Q: What chemical problem does this site pose for an antibody?

A: The target is a YokE-like PH domain-containing protein from Alkalihalobacillus trypoxylicola, and the site lies mostly on strands, where nonpolar and aromatic side chains mingle with charged ones. A binder has to cover the greasy parts without burying charges that lack a partner. All structures and outcomes here come from computation, not from measurement.

Q: These are the starting sequences.

Target: MLPIVKQKCVEIRQEIHWTEKRIIESSFHIILDKKQLLIKDEKIPISKILDISYRIDQKQSSIGYLYLHTIHGVRTFHIREDPTYFIEIFKKIRSETEQYG

Antibody Fv: VH: QVQLVQSGAEVKKPGESVKVSCKASGYIDRTLQIHWVRQAPGQGLEWMGWIYIYYGVPQYNEKFKGRVTITADKSTSTAYMELSSLRSEDTAVYYCARNGPALDYWGQGTTVTVSS VL: DIQMTQSPSSLSASVGDRVTITCKASQNINDQLAWYQQKPGKAPKLLISSAFILQSGVPSRFSGSGSGTDFTLTISSLQPEDFATYFCQQSFSGSLTFGQGTKVEIK

Modelled complex:
Amino acid sequence: MLPIVKQKCVEIRQEIHWTEKRIIESSFHIILDKKQLLIKDEKIPISKILDISYRIDQKQSSIGYLYLHTIHGVRTFHIREDPTYFIEIFKKIRSETEQYG
Amino acid sequence: QVQLVQSGAEVKKPGESVKVSCKASGYIDRTLQIHWVRQAPGQGLEWMGWIYIYYGVPQYNEKFKGRVTITADKSTSTAYMELSSLRSEDTAVYYCARNGPALDYWGQGTTVTVSS
Amino acid sequence: DIQMTQSPSSLSASVGDRVTITCKASQNINDQLAWYQQKPGKAPKLLISSAFILQSGVPSRFSGSGSGTDFTLTISSLQPEDFATYFCQQSFSGSLTFGQGTKVEIK
């Protein structure tokens, strides 16, 4: 039985307060189960996901990248937390999905 | 570390086809994407499409009306772009570039000249 | 399709000047924007990804800002090697779209 797993992602935007620019960071989770990946309200079936990859700067507090490789293109997410367990579970789910079809 | 080497310049006549190759070397993994971007003389950059070399799954810019075919040979880590029914406005430098969403390494470019 | 509009089309500047180039998307692309530098006869070079993240080896005088539809590339103190054409590029949709370019020339 494969767990439901989450990966915390960050969003960065700038707000202009009079003459000043400020960086605002918020977060959300992408949620993976055996059927799909949920991105906020968007659902992507496992069958449409080819792979998940990442790059993390070795410096602490740096923003890393998570790449969702789909048949329709690449989705990019900013991450600060290690995604390797999330990716491991995806690979196990993908393997079971390919077995059945 | 990854290098992209493209095939040499081509001179073609209208109505012919051209096939440009892009060989990737260095560290290669299953997520390697190769994008094709062209630039007409004095013009900006125009994305043509991309392929996952390992998975062989391409995506195309609809503008090219099915004239473009992007393929890959994963055993040689090489992507190909074939543009058919050439017109004089297809004269351009054709680049391959790796990855997405940001294209972090680019090939040297292949000049294709279409003249009557 | 998402259209990317750069301003200005060209500018003249002196070494040491602060240069600002803008890029406007026809719809919200979050922070999915890249900036490239291209010198004559050369392939483009990636400077900035995700609107503000400086690529390794790119001098700190380059910075990017913005989100949503309005984005800016800034060169804080222009150097001789910075005279080039600059392109923005969106990656929010399944297709990539480039701005038309901004040529930075010596005054």
């Amino acid at each position: 039985m494969l767990p439901i797993v989450k990966q915390k992602c960050v969003e960065i935007r700038q707000e202009i307060h009079w003459t000043e620019k400020r960086i605002i960071e918020s977060s959300f989770h992408i949620i993976l189960d055996k059927k799909q990946l949920l991105i906020k309200d968007e659902k992507i079936p496992i069958s449409k996901i080819l792979d998940i990859s990442y790059r993390i700067d070795q410096k602490q507090s740096s923003i890393g990248y998570l790449y969702l490789h789909t048949i329709h293109g690449v989705r990019t997410f900013h991450i600060r937390e290690d995604p390797t367990y999330f990716i491991e579970i995806f690979k196990k789910i993908r393997s079971e999905t390919e077995q059945y079809g | 570390q990854v290098q992209l080497v493209q095939s040499g310049a081509e001179v073609k006549k209208p109505g012919e086809s051209v096939k440009v190759s892009c060989k990737a070397s260095g560290y290669i993994d299953r997520t390697l994407q190769i994008h094709w971007v062209r630039q007409a003389p004095g013009q900006g950059l125009e994305w043509m499409g991309w392929i996952y070399i390992y998975y062989g799954v391409p995506q195309y810019n609809e503008k090219f009306k099915g004239r473009v075919t992007i393929t890959a040979d994963k055993s040689t880590s090489t992507a190909y772009m074939e543009l058919s029914s050439l017109r004089s406005e297809d004269t351009a430098v054709y680049y391959c570039a790796r990855n997405g969403p940001a294209l972090d390494y680019w090939g040297q470019g292949t000049t294709v000249t279409v003249s009557s | 399709d998402i259209q990317m509009t750069q301003s200005p089309s060209s500018l003249s500047a002196s070494v040491g000047d602060r240069v600002t180039i803008t890029c406007k998307a026809s719809q919200n692309i979050n922070d999915q924007l890249a900036w490239y530098q291209q010198k004559p006869g050369k392939a483009p070079k990636l400077l900035i990804s995700s609107a503000f993240i400086l690529q390794s080896g790119v001098p700190s005088r380059f910075s990017g800002s913005g989100s949503g539809t309005d984005f800016t590339l800034t060169i804080s103190s222009l150097q001789p090697e910075d005279f080039a054409t600059y392109f923005c590029q969106q990656s929010f949709s399944g297709s990539l779209t480039f701005g038309q370019g901004t040529k930075v020339e010596i005054k």

How are residues named?

A: HC and LC mark the antibody's heavy and light chains, each numbered sequentially. Every candidate is compared with the reference, the best design so far. Initially that is the starting antibody, which the model cannot place on the target with confidence.

Q: What does HC R30K do in CDR-H1?

A: Predicted binding is about the same, so the reference stays. Lysine keeps the positive charge and only grazes target D51. With no reliable pose for the arginine, there are no earlier contacts to compare.

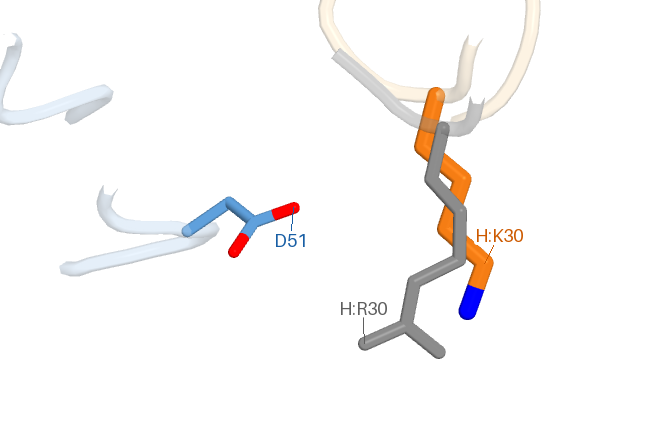
HC R30K near target D51, with the old side chain in gray, the new one in orange and target residues in blue. These views use one predicted model apiece and draw its polar contacts as dashes; the discussion ignores those that don't recur across predictions.

Q: What about HC Y52K in CDR-H2 together with LC S50R in CDR-L2?

A: The pair is disfavored by the calculation and is dropped. Both swaps add a long, positive side chain, but neither design has a dependable pose, so contacts cannot explain the result.

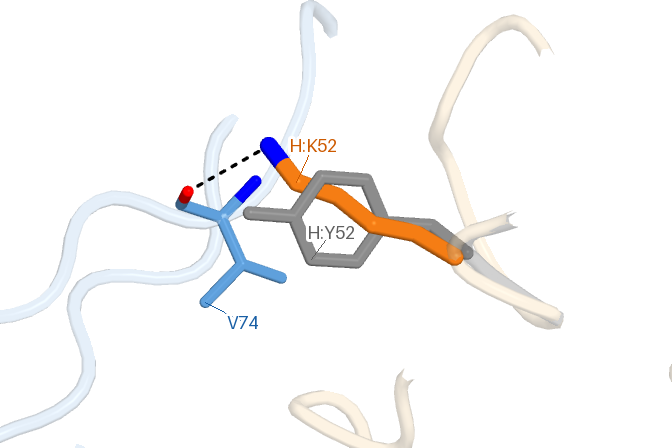
HC Y52K and target V74, with the old binder laid onto the new pose.

Q: And LC D31N, in CDR-L1?

A: It is expected to hurt, and the aspartate stays. Asparagine keeps the shape while removing the negative charge. The placement is uncertain both before and after, leaving the cause open.

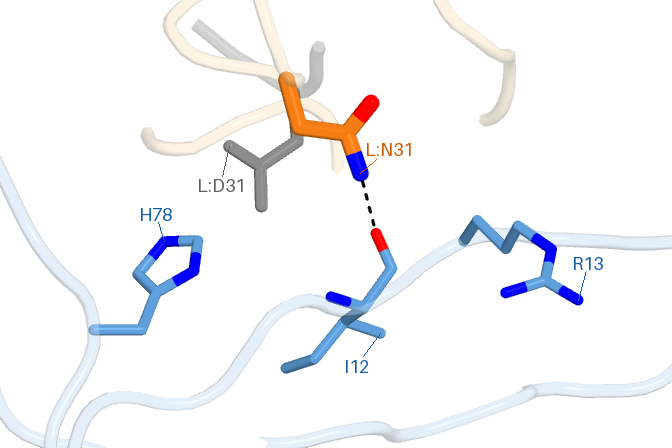
LC D31N with target I12, R13 and H78.

Q: How does HC V57Y fare alongside LC N30R?

A: This candidate is predicted to bind more tightly and becomes the reference. A defined pose now appears. In CDR-H2, HC Y57 lies against target L50 and I71, nonpolar side chains that suit a broad ring. In CDR-L1, LC R30 forms a salt bridge with target E11, though it also sits near the positive target K40. Either swap, or both, could be responsible.

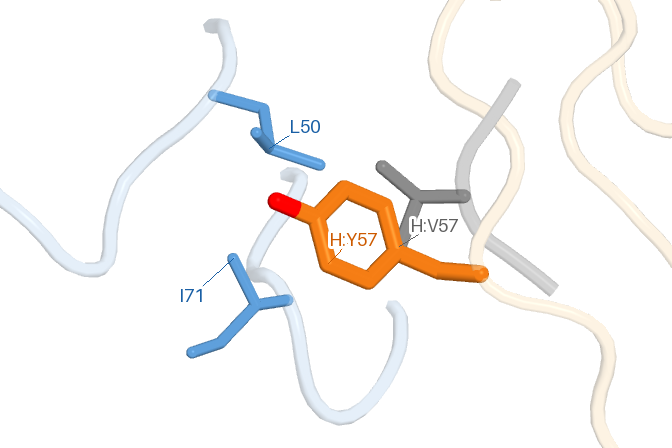
HC V57Y with target L50 and I71.

Q: What happens with HC Y52P and LC S56D?

A: The model finds this candidate far less likely to bind, and neither swap is kept. In the reference, HC Y52 rests on target L50 and H69 and hydrogen bonds to H69, while LC S56 in CDR-L2 merely brushes target K59. Afterward no reliable pose remains. Losing the tyrosine is the likelier cause, but the pairing prevents certainty.

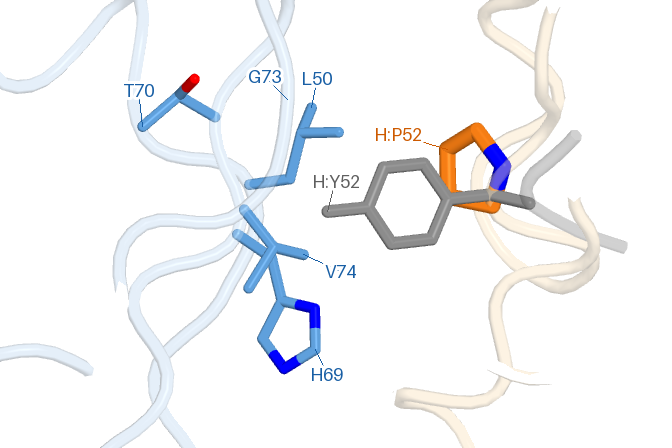
HC Y52P with target L50, H69, T70, G73 and V74.

Q: Take HC Y55R, in CDR-H2.

A: It is predicted to diminish binding sharply, so the reference stands. The tyrosine lies against target L50 and D51 and hydrogen bonds to D51. Arginine could in principle pair with that aspartate, yet the pose becomes uncertain. A flexible, charged side chain may be a poor cover for target L50.

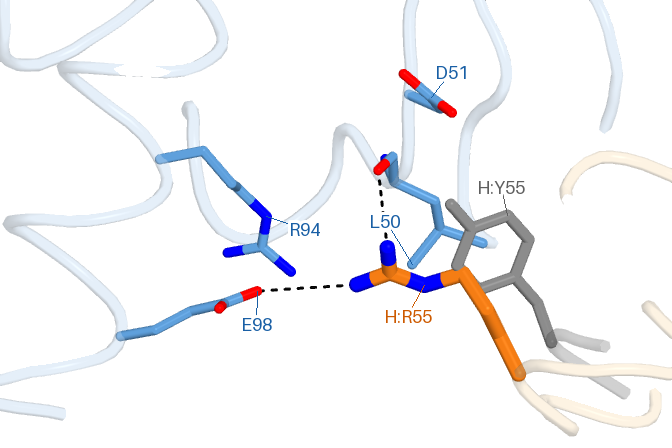
HC Y55R with target L50, D51, R94 and E98.

Q: What does HC Y57T do?

A: The calculation strongly disfavors it, and tyrosine is retained. The ring spans target L50 and I71, whereas with threonine the model cannot settle on a placement. A short, partly polar side chain probably cannot cover that patch.

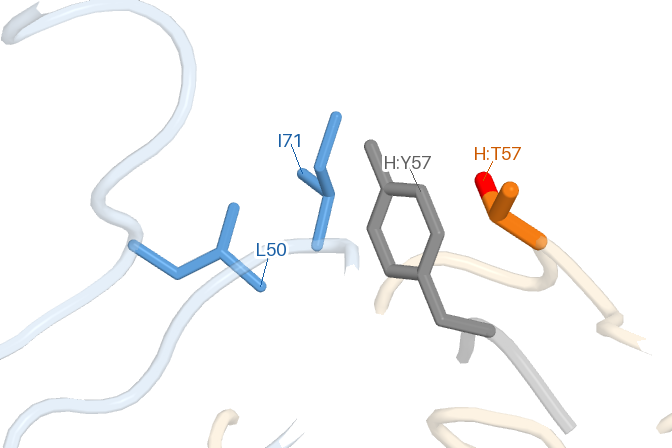
HC Y57T with target L50 and I71.

Q: Moving to CDR-H3, what about HC G100L?

A: It is predicted to boost binding greatly, and this candidate is the new reference. Glycine makes only glancing contact with target Y67. Leucine nestles against target Y67 and V74, and its backbone hydrogen bonds to target R55. The gain plausibly comes from filling an empty space between an aromatic ring and a nonpolar side chain.

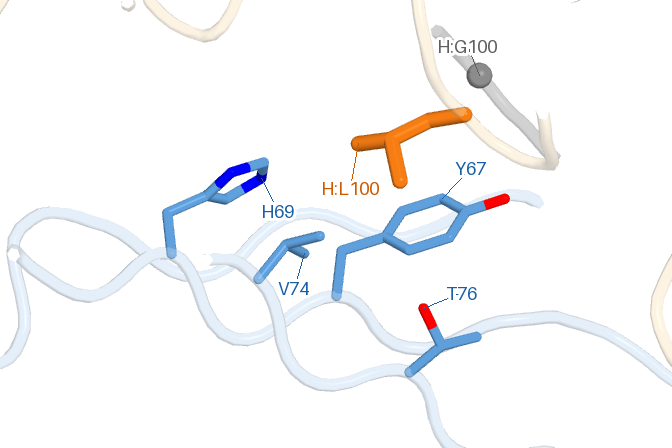
HC G100L with target Y67, H69, V74 and T76.

Q: And HC L100D at the same position?

A: That candidate is predicted to bind more weakly, so leucine stays. Aspartate keeps the backbone hydrogen bond to target R55, adds a salt bridge to it and hydrogen bonds to target Y67. LC S50 also gains packing and a hydrogen bond with target Y65. However, the leucine's packing on target Y67 and V74 is gone. Polar contacts must pay for displacing water, and here they seem worth less than nonpolar burial.

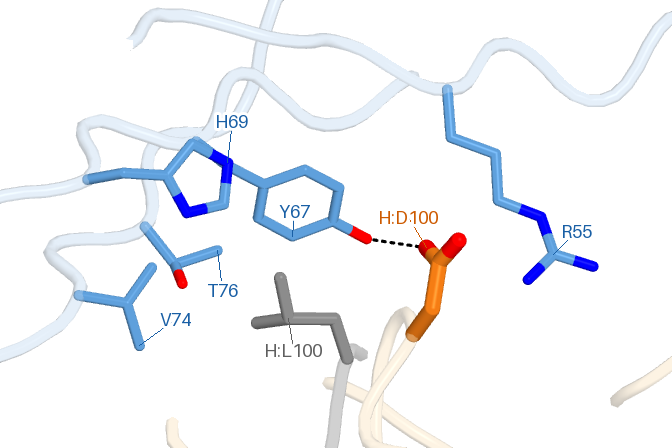
HC L100D with target R55, Y67, H69, V74 and T76.

Q: How does LC S50F turn out?

A: It is expected to hurt and is set aside. Serine just skims target Y65 and H78, while phenylalanine presses against both and against target T76. Meanwhile, LC S49 loses its hydrogen bond to target Y65, and LC I53 loses its packing there. The ring appears to win its contacts at its neighbors' expense.

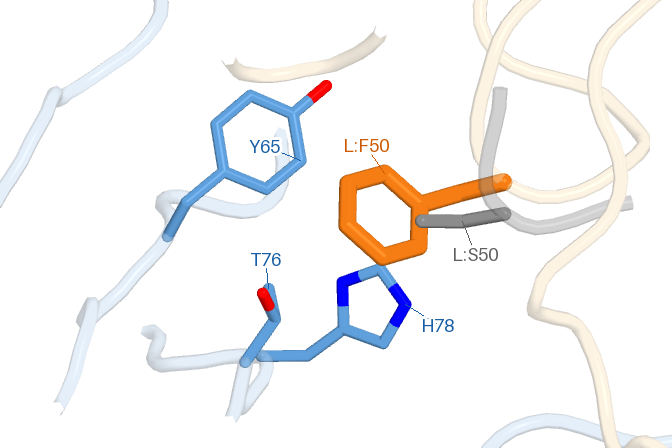
LC S50F with target Y65, T76 and H78.

Q: What about HC Y52D with LC S50G?

A: Much weaker binding is predicted, and the reference is unchanged. The tyrosine's packing on target L50 and H69 and its hydrogen bond to H69 give way to an uncertain pose. A short acid seems ill suited to the ring's job, and LC S50 has only light contacts to lose, though a more flexible CDR-L2 could also contribute.

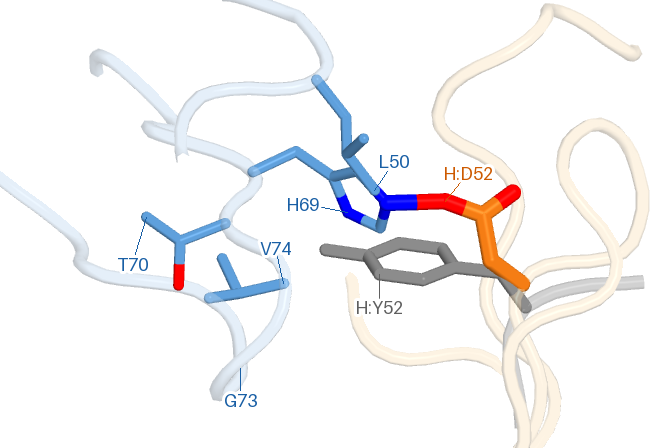
HC Y52D with target L50, H69, T70, G73 and V74.

Q: What does HC N99A do in CDR-H3?

A: By the model, it is less likely to bind, so asparagine remains. HC N99 hardly reaches target V74, and alanine makes no lasting contact. The larger losses are next door: HC L100 gives up its packing on target V74 and its backbone hydrogen bond to target R55, and HC P101 comes off target Y65. This suggests that the asparagine helps shape the loop.

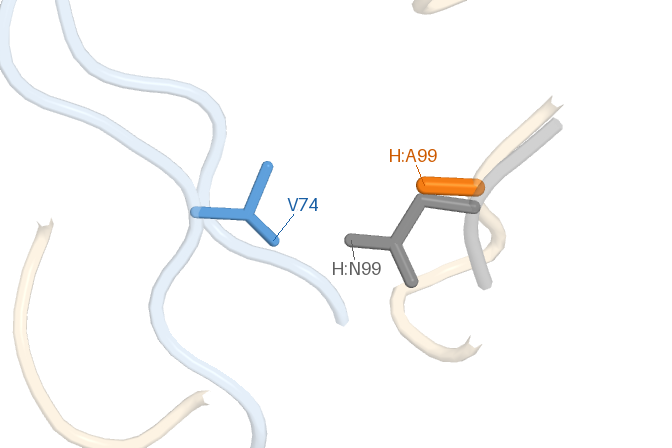
HC N99A with target V74.

Q: Take HC Y55L.

A: The calculation favors it, and it is carried forward in the reference. Leucine keeps the packing on target L50 but gives up the tyrosine's contacts with target D51. Nearby, HC W50 gains packing on target H72, while HC Y52 reaches target V74 and trades its hydrogen bond to target H69 for one to the backbone of target T70. Backbone hydrogen bonds from HC L100 to target R55 and from LC G66 to target Q14 are lost. A compact nonpolar side chain may let CDR-H2 sit more snugly.

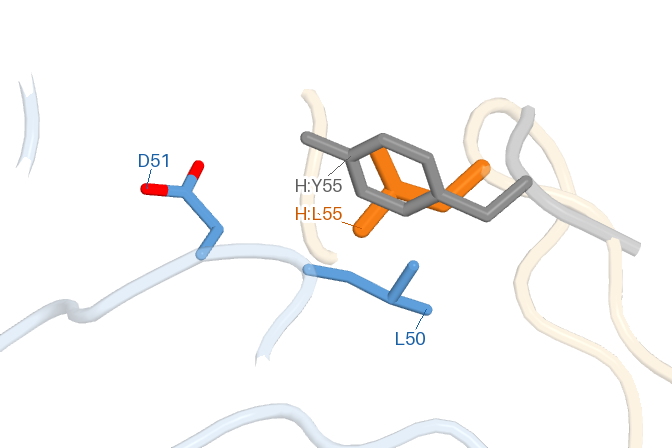
HC Y55L with target L50 and D51.

Q: And LC Q32K, in CDR-L1?

A: It is predicted to diminish binding and is not kept. Glutamine grazes target T76, whereas lysine hydrogen bonds to its backbone. HC D104 gains a salt bridge with target R55, and LC S50 a hydrogen bond to target Y65. But HC W50 leaves target H72, and HC Y52 leaves target V74 and the T70 backbone, bonding to H69 again. The new polar contacts apparently do not make up for the altered CDR-H2 fit.

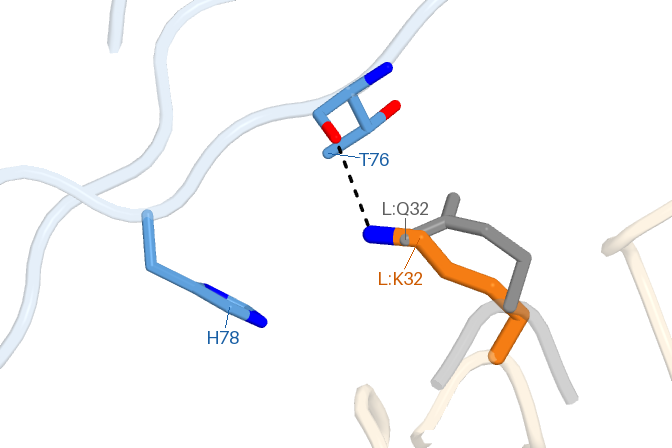
LC Q32K with target T76 and H78.

Q: What happens with HC Y52H and, in CDR-L3, LC G94L?

A: The pair is expected to hurt badly, so the reference holds. HC Y52 lies against target L50, H69 and V74 and bonds to the T70 backbone, while LC G94 brushes target H72 and G73. The candidate has no trustworthy pose. Histidine may be too small and polar, or leucine may crowd the target loop, and the two effects cannot be separated.

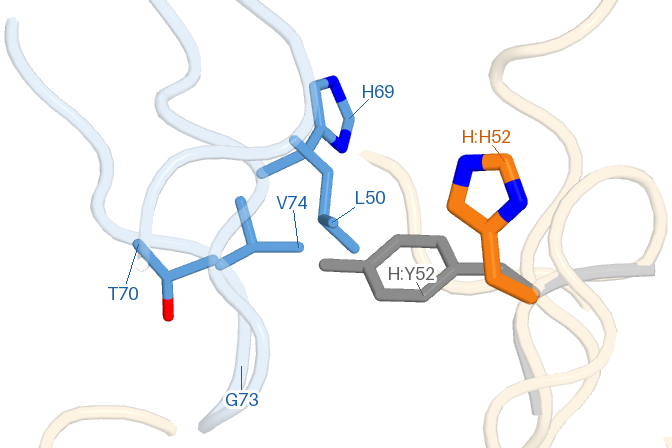
HC Y52H with target L50, H69, T70, G73 and V74, the variant laid onto the earlier design's pose.

Q: What about the framework swap LC S49Q?

A: It is strongly disfavored by the calculation, and serine stays. Glutamine preserves the hydrogen bond to target Y65 and adds packing on it. HC P101 gains contact with target Y67, while HC L100 comes away from target V74. The longer side chain may nudge CDR-H3, but the contacts do not fully account for so large a drop.

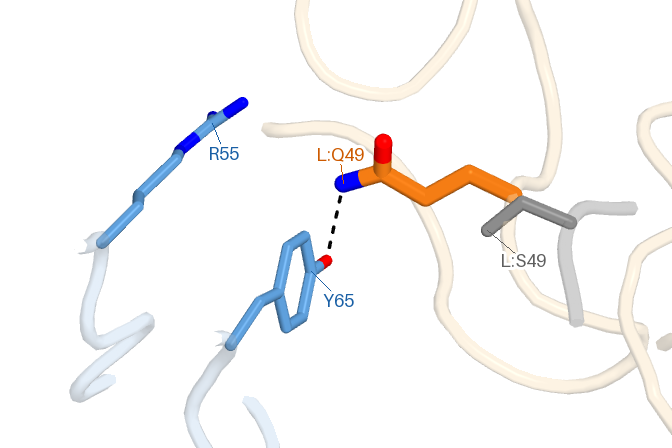
LC S49Q with target R55 and Y65.

Q: How does HC R30L/Y57L fare?

A: It is far less likely to bind, by the model, and both swaps are discarded. In the reference, HC R30 forms a salt bridge with target D51, and HC Y57 covers target L50 and I71. The leucines remove both the charge and the ring, and the pose is no longer reliable. Either loss could matter.

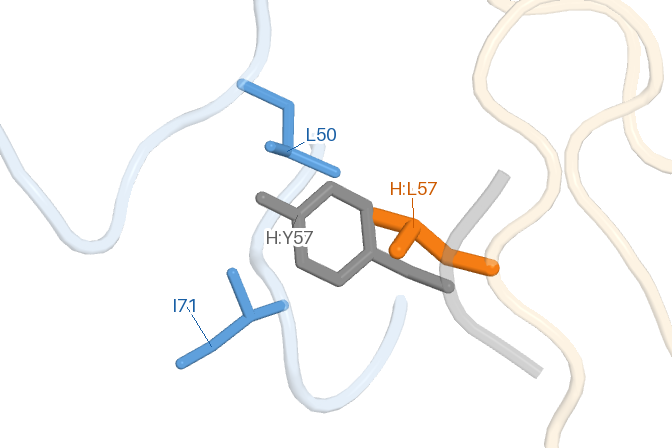
HC Y57L with target L50 and I71.

Q: And HC Y57V by itself?

A: This return to the starting residue is predicted to bind far more weakly, so tyrosine stays. Valine holds no steady contact where the ring meets target L50 and I71. The salt bridge from HC R30 to target D51 also goes, as does the packing of HC L100 on target V74. Being nonpolar is apparently not enough here, since the side chain also needs reach.

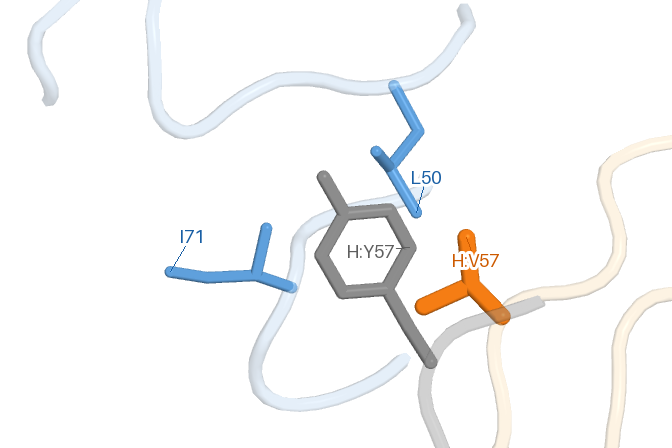
HC Y57V with target L50 and I71.

Q: Which design is best overall?

A: The one carrying HC Y55L/V57Y/G100L and LC N30R. It is predicted to bind far more tightly than the start, although its modelled interface is only moderately confident.

Final Fv: VH: QVQLVQSGAEVKKPGESVKVSCKASGYIDRTLQIHWVRQAPGQGLEWMGWIYIYLGYPQYNEKFKGRVTITADKSTSTAYMELSSLRSEDTAVYYCARNLPALDYWGQGTTVTVSS VL: DIQMTQSPSSLSASVGDRVTITCKASQNIRDQLAWYQQKPGKAPKLLISSAFILQSGVPSRFSGSGSGTDFTLTISSLQPEDFATYFCQQSFSGSLTFGQGTKVEIK

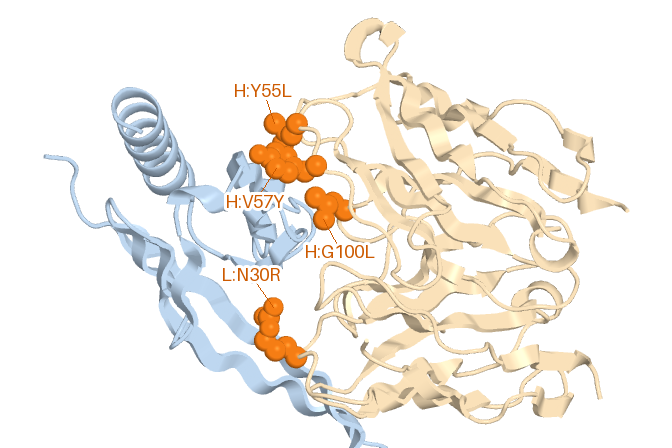
The whole final complex, with the target in pale blue, the binder in pale orange and side chains that differ from the start as orange spheres.

Q: What does this target want from a binder?

A: The predictions favor nonpolar and aromatic cover in two places. Around target L50 and I71, they favor a large ring at HC 57 and leucine over tyrosine or arginine at HC 55. Tyrosine at HC 52 links this patch to target H69, T70 and V74, though it is only ever replaced in paired swaps. At target Y67 and V74, they favor leucine at HC 100, apparently supported by HC N99.

Around these patches, HC R30 pairs with target D51, HC W50 rests on target H72 and G73, and LC D31 hydrogen bonds to target H78. Target Y65 is held by HC P101, LC I53 and LC S49, and the calculation prefers serine to bulkier replacements at LC 49 and 50. The value of LC R30 is unsettled, since it ends up near the positive target R75 without its earlier salt bridge.

The predictions argue against shortening HC 57, putting charge at HC 55 or 100, and adding hydrogen bonds or bulk at the cost of packing that neighboring residues already provide.